Side-chain swaps in a minibinder against a bacterial ABC transporter

The target was an ABC transporter from Pseudomonadota, possibly a single domain of it: MKYQLVIQFPEHIYGDLDWIAEMEDRIDESLIDAEIDGHDIGNGEVNIFIHANNPINSFEVVKDILEGENIVLEGIKAAYRELSSDHYIPLWPENLVDFKVV

The starting minibinder had this sequence: MKELRLIMKAGKDLASRVRDLLKEAQELAKEKGYEQSVSESRSGIFEITVQPDNEGELDEFEEQVSNIIDELGLDERPEEVIEWIREQ

Here is the predicted structure of the unmutated complex.
Amino acid sequence: MKYQLVIQFPEHIYGDLDWIAEMEDRIDESLIDAEIDGHDIGNGEVNIFIHANNPINSFEVVKDILEGENIVLEGIKAAYRELSSDHYIPLWPENLVDFKVV
Amino acid sequence: MKELRLIMKAGKDLASRVRDLLKEAQELAKEKGYEQSVSESRSGIFEITVQPDNEGELDEFEEQVSNIIDELGLDERPEEVIEWIREQ
């Protein structure tokens, strides 16, 4: 896989380890040409890491699942990078300028 | 500043119990005021990292978490890997 997609949630809302694992399972069931790598929680963030060949398409799958769970996307960030690079390209929200994993 | 990491390898049948351990360890770290993070890979590697202020607090945290491991029965399985790592 060529890219890492990161879906970032606020920890104070979504920091339940069982919920994150269940969400990963639901996402994994629908992913095409991508796989869940895992997650971390801390310092105000929950990050789900996805290895993907088409991170934009993979994010569309994730959006559909989150919306199906009635999760408001306004509090969520997404970005991707080449696995060989430390530079993140923002995806969500549309006006996202900077992204980092803490 | 000191860093203590607990790394566990566990299969899917124990994942829920390891998450319970990580939740209890997180609560303990929060009570002590430590920065902390947890992670879980799809391959079954679980981790908690904390940054206590000194060696004595590091020792105490390790002892308290080891007691939780015992209470949850996670040290009774020979196929599991449990590793503690200390860094400056």

All structures and binding effects described here were computed, and none was measured.

The first design changed the binder's leucine 22 to serine, valine 38 to tryptophan and arginine 42 to tyrosine. Leu22 had grazed target Leu17, Val38 had lain against target Ile41 and shared a backbone hydrogen bond with it, and Arg42 had formed salt bridges with target Glu24, Asp25 and Asp28. Predicted recognition of the target was far poorer. No reliable bound arrangement emerged. Lost positive charge, added bulk and a shrunken hydrophobic side chain were all plausible causes, but could not be separated.

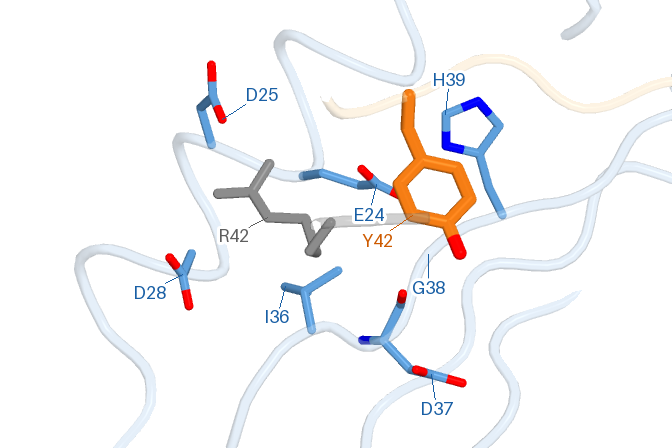
Arginine 42 to tyrosine, laid onto the starting pose near target Glu24, Asp25 and Asp28, with the old side chain gray, the new one orange and target residues blue. Throughout, dashed lines are the polar contacts of just the one model drawn; only those that persist from model to model count as bonds in the text.

Next, glutamine 26 to phenylalanine altered a site in the binder's first helix that had lightly touched target Leu17 and Ile41. Against the starting design, still the current lead, this was predicted to make a poorer binder. The ring rested on Ile41, while binder Lys23 lost its salt bridge to target Asp16. A rigid aromatic group may have fitted awkwardly here despite its hydrophobic neighbors.

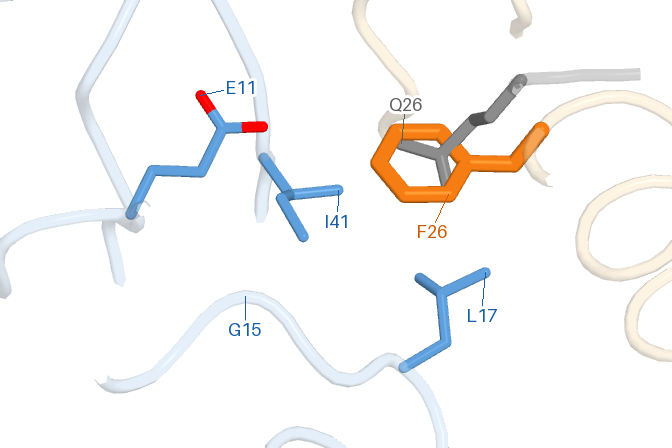
Glutamine 26 to phenylalanine, near target Leu17 and Ile41.

Serine 41 to threonine changed a residue in the binder's second strand that had brushed target Asp37 and Gly38. The design was predicted to bind about as tightly as the current lead. Threonine kept the same faint contacts, so its extra methyl group apparently found little to do.

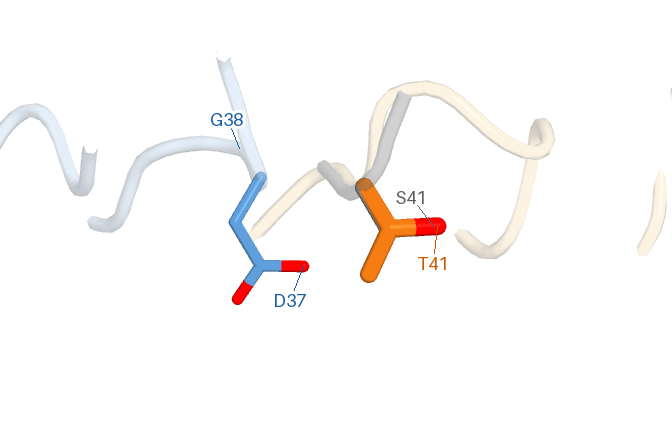
Serine 41 to threonine, beside target Asp37 and Gly38.

Another design combined glutamate 35 to lysine, valine 38 to isoleucine and glutamate 40 to methionine. Glu35, in a binder loop, had skimmed target Asn43, while Val38 and Glu40 had paired through their backbones with target Ile41 and His39. The computed strength of binding shrank. Both backbone bonds survived, but Ile38 leaned on target Leu17 instead of Ile41, and binder Ser39 lost its contact with target Asp40. The strand may have sat less snugly, though no single swap could be blamed.

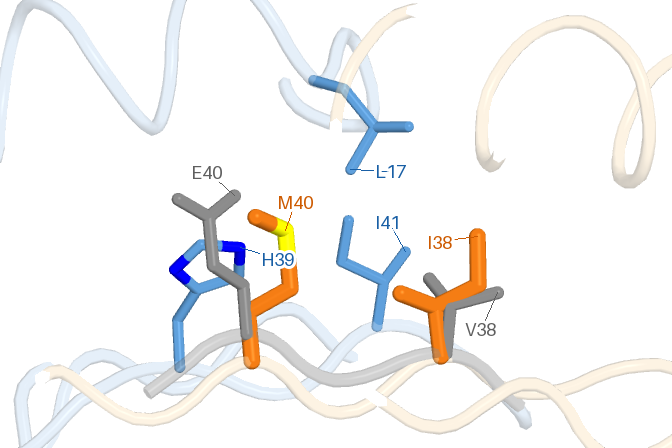
Valine 38 to isoleucine and glutamate 40 to methionine, with target Leu17, His39 and Ile41.

Glutamine 26 to phenylalanine then returned alongside serine 37 to glutamate and serine 41 to alanine. The binder's Gln26 had lightly met target Leu17 and Ile41, its Ser37 target Ile41 and Gly42, and its Ser41 target Asp37 and Gly38. In this variant, modelled recognition was poorer. Glu37 sat near the likewise negative target Asp40, and binder Arg42 lost its bridge to target Glu24. Repulsion may have contributed, but phenylalanine had already been unfavorable alone.

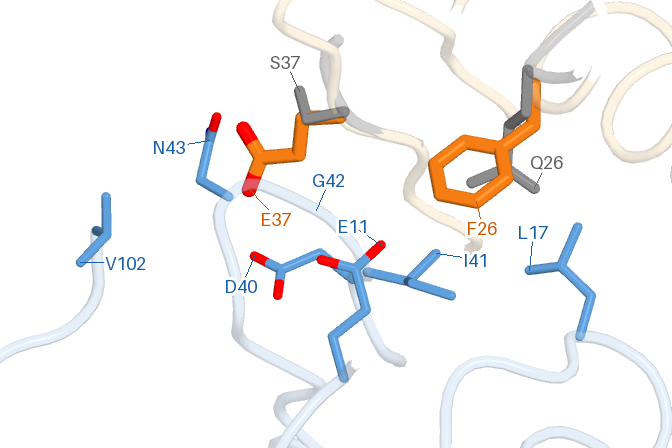
Serine 37 to glutamate and glutamine 26 to phenylalanine, near target Leu17, Asp40 and Ile41.

The next swaps were glutamate 35 to alanine, glutamine 36 to glutamate and glutamate 40 to glutamine. Binder Glu35 had grazed target Asn43, Gln36 had sat loosely by target Glu11 and Ile41 through Asn43, and Glu40 had paired with target His39. They were predicted to leave binding essentially unchanged. Ala35 fell out of contact, and Gln40 kept the backbone bond. Glu36 approached the like charge of target Glu11, a cost perhaps offset by new salt bridges from binder Arg19 to target Asp18 and binder Lys30 to Glu11.

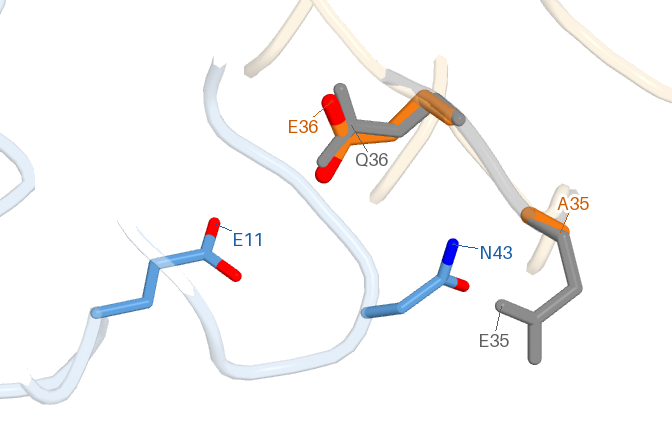
Glutamine 36 to glutamate and glutamate 35 to alanine, with target Glu11 and Asn43.

Glutamate 35 to aspartate shortened the binder side chain that had skimmed target Asn43. This design was expected to hold the target much as the current lead did. Asp35 made no lasting contact, suggesting that the original touch had been worth little.

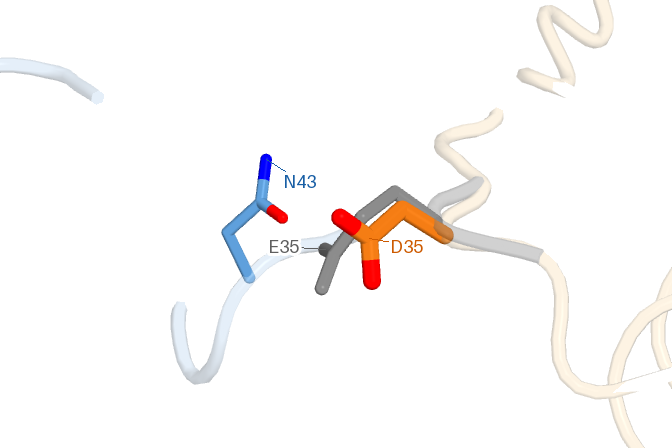
Glutamate 35 to aspartate, near target Asn43.

Glutamine 26 to glutamate put a charge where the binder had brushed target Leu17 and Ile41. The predicted strength of binding persisted. Glu26 lay near target Glu11 without evident penalty, possibly because both charges could remain solvated.

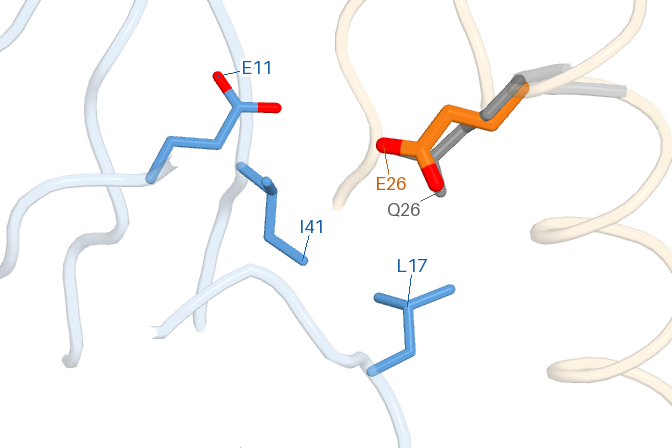
Glutamine 26 to glutamate, with target Glu11, Leu17 and Ile41.

The following design made arginine 19 to lysine, leucine 22 to glycine and glutamine 36 to arginine. On the binder, Arg19 had rested against target Leu17 and Ala21, Leu22 had grazed Leu17, and Gln36 had lightly met target Glu11 and Ile41 through Asn43. Computed recognition was far poorer. Lys19 and Gly22 held no contacts, binder Lys23 slipped off Leu17, and Arg36 formed no bridge to Glu11. Glycine removes a side chain and tends to destabilize helices, so it was a reasonable suspect, though never tested alone.

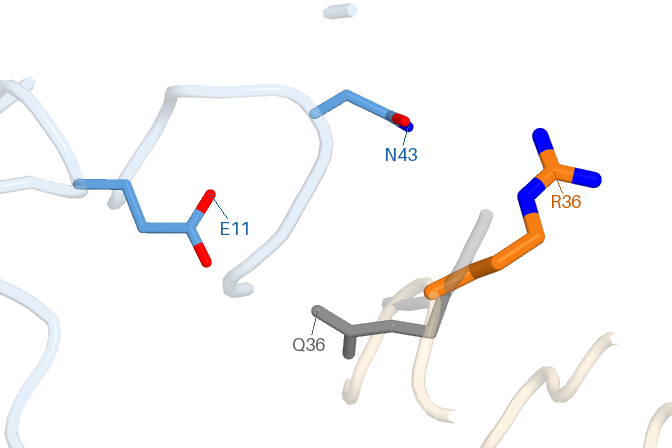
Glutamine 36 to arginine, with target Glu11 and Asn43.

Glutamine 36 to isoleucine replaced that same binder residue, loosely placed by target Glu11 and Ile41 through Asn43. Against the current lead, it was predicted to give a better binder, and it became the new lead. Ile36 itself made only faint contact, but neighboring Ser37 gained a hydrogen bond to target Asn43. Isoleucine's branched side chain favors strands and may have steadied this one. The bridge from binder Lys23 to target Asp16 disappeared here too, so it was evidently dispensable.

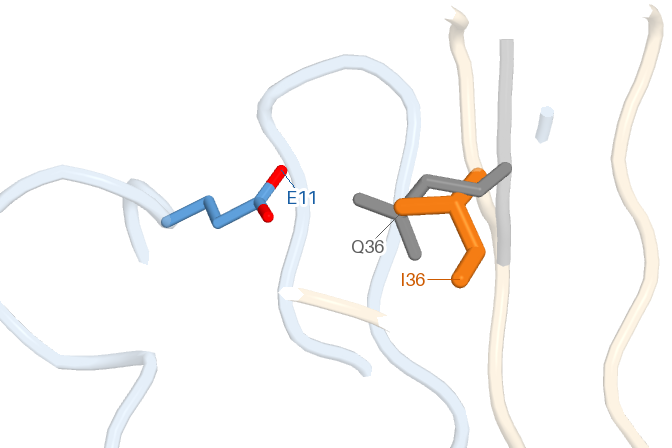
Glutamine 36 to isoleucine, near target Glu11.

Onto that lead went glutamate 35 to serine, serine 37 to valine and glutamate 87 to serine. Binder Glu35 had skimmed target Asn43, Ser37 had hydrogen-bonded to it, and Glu87 had lain away from the target. This design was predicted to bind more tightly and became the current lead, carrying all three swaps forward. Ser35 took over the bond to Asn43, while Val37 settled against target Asp40. Another strand-favoring residue and less negative charge against an acidic target could both have helped, but the swaps were not isolated.

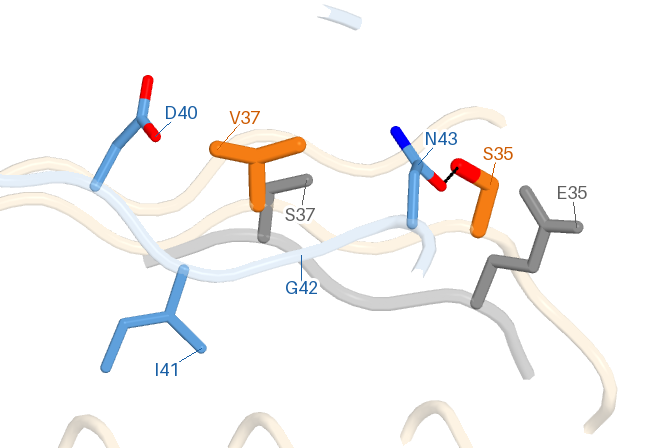
Serine 37 to valine and glutamate 35 to serine, along target Asp40 to Asn43.

Glutamine 26 to methionine revisited a binder site now lightly touching target Glu11, Leu17 and Ile41. Modelled binding strength held roughly steady. Met26 lay against Ile41, and binder Val37 reached target Gly42. The flexible methionine perhaps fitted where phenylalanine had not, yet the added contact brought no clear gain.

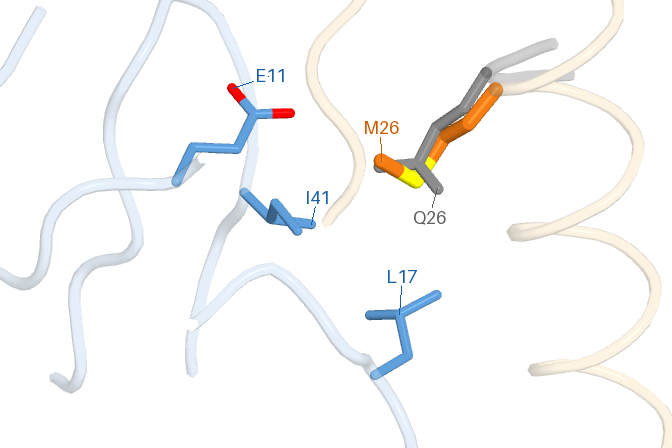
Glutamine 26 to methionine, with target Glu11, Leu17 and Ile41.

Valine 38 to arginine changed the binder residue whose backbone bonded to target Ile41. Recognition of the target was predicted to be far poorer. The model found no dependable pose. A long, charged side chain probably could not be housed beside hydrophobic target Leu17 and Ile41, however acidic the wider surface was. Alongside the tryptophan and isoleucine designs, this suggested a tight space suited to valine.

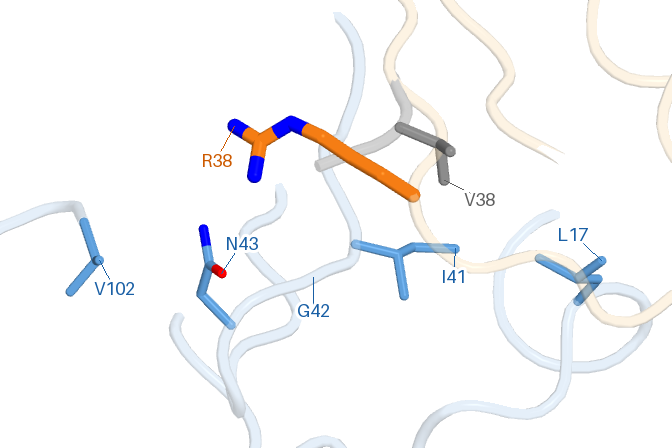
Valine 38 to arginine, near target Leu17 and Ile41.

Glutamine 26 to methionine was then joined by phenylalanine 61 to tyrosine and serine 66 to lysine. Binder Gln26 had brushed target Glu11, Leu17 and Ile41, while the other two, in the second helix, had made no contact. The prediction was for a binder comparable to the current lead. Met26 again met Ile41, and binder Lys30 bridged to Glu11. Tyr61 and Lys66 stayed clear of the target, which probably explained their tolerance.

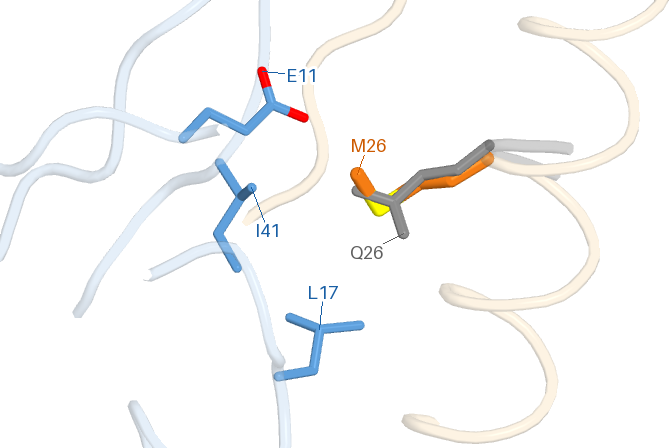
Glutamine 26 to methionine, beside target Glu11, Leu17 and Ile41.

Another design brought leucine 22 to tyrosine, serine 39 to alanine and arginine 42 to phenylalanine. In the current lead, Leu22 rested on target Leu17, Ser39 on target Asp40, and Arg42 bridged to target Asp25 and Asp28. The design was predicted to bind more loosely. Tyr22 and Ala39 kept their partners. Phe42 retained a backbone bond to target Asp37 and lay against target Glu24, Asp28 and Ile36, but could form no salt bridges. That loss seemed the likeliest cause, although the other swaps may have contributed.

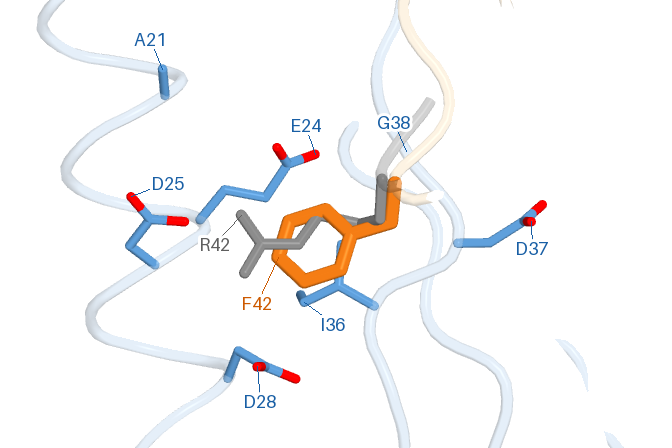
Arginine 42 to phenylalanine, among target Glu24, Asp25, Asp28 and Ile36.

Next came arginine 19 to glutamine, leucine 22 to phenylalanine and serine 41 to glutamate. Binder Arg19 had grazed target Leu17, Asp18 and Ala21, Leu22 had rested on Leu17, and Ser41 had brushed target Asp37 and Gly38. Computed binding strength shrank sharply. Gln19 only skimmed Leu17, Phe22 still lay against it, Glu41 stayed near Asp37, and binder Ser35 lost its bond to target Asn43. These modest shifts did not fully explain the drop, though a more negative binder or crowding by the ring might have mattered.

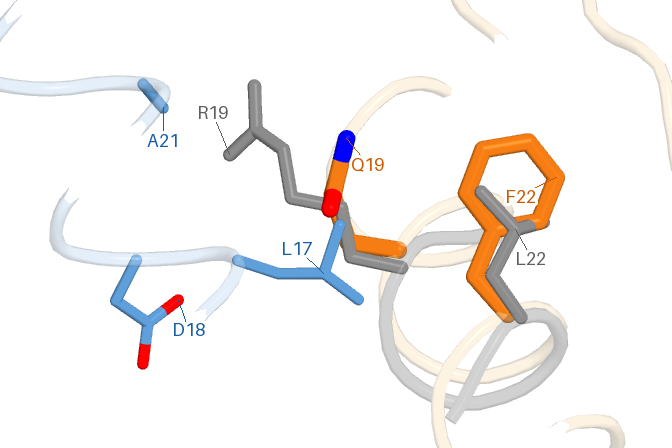
Arginine 19 to glutamine and leucine 22 to phenylalanine, with target Leu17, Asp18 and Ala21.

Leucine 58 to valine changed a residue in the binder's second helix that had not engaged the target. Predicted recognition was intact. Val58 also remained out of reach, and the fold apparently accommodated the smaller side chain.

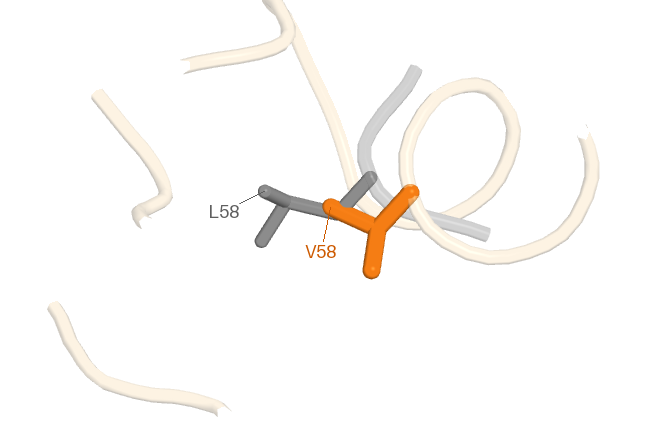
Leucine 58 to valine, with no target residue close enough to be drawn.

The best design overall carried glutamate 35 to serine, glutamine 36 to isoleucine, serine 37 to valine and glutamate 87 to serine. It was predicted to bind better than the start, with a confidently modelled interface: MKELRLIMKAGKDLASRVRDLLKEAQELAKEKGYSIVVSESRSGIFEITVQPDNEGELDEFEEQVSNIIDELGLDERPEEVIEWIRSQ

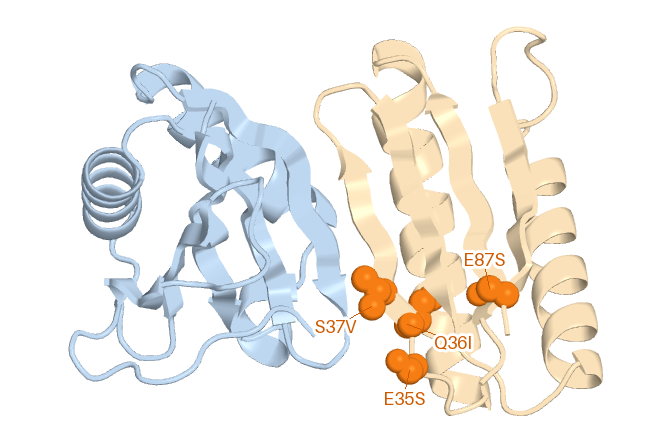
The final complex, with the target pale blue, the binder pale orange and side chains that differ from the start as orange spheres.

The predictions favored a binder strand pairing with the target's strand, through backbone bonds from binder Val38 to target Ile41, Glu40 to His39 and Arg42 to Asp37. They favored compact valine at binder position 38, branched hydrophobic residues at 36 and possibly 37, and a small hydrogen-bonding residue at 35 facing target Asn43. Positive charge suited binder position 42, by target Asp25 and Asp28, and position 23, by target Asp18. Binder Leu22 and Lys23 covered target Leu17, and every design replacing Leu22 or Arg19 fared worse, although always with other swaps present. The predictions argued against bulk or charge at binder position 38, phenylalanine at 26 and, less directly, aromatic residues at 42 or new acids next to target Asp37 and Asp40.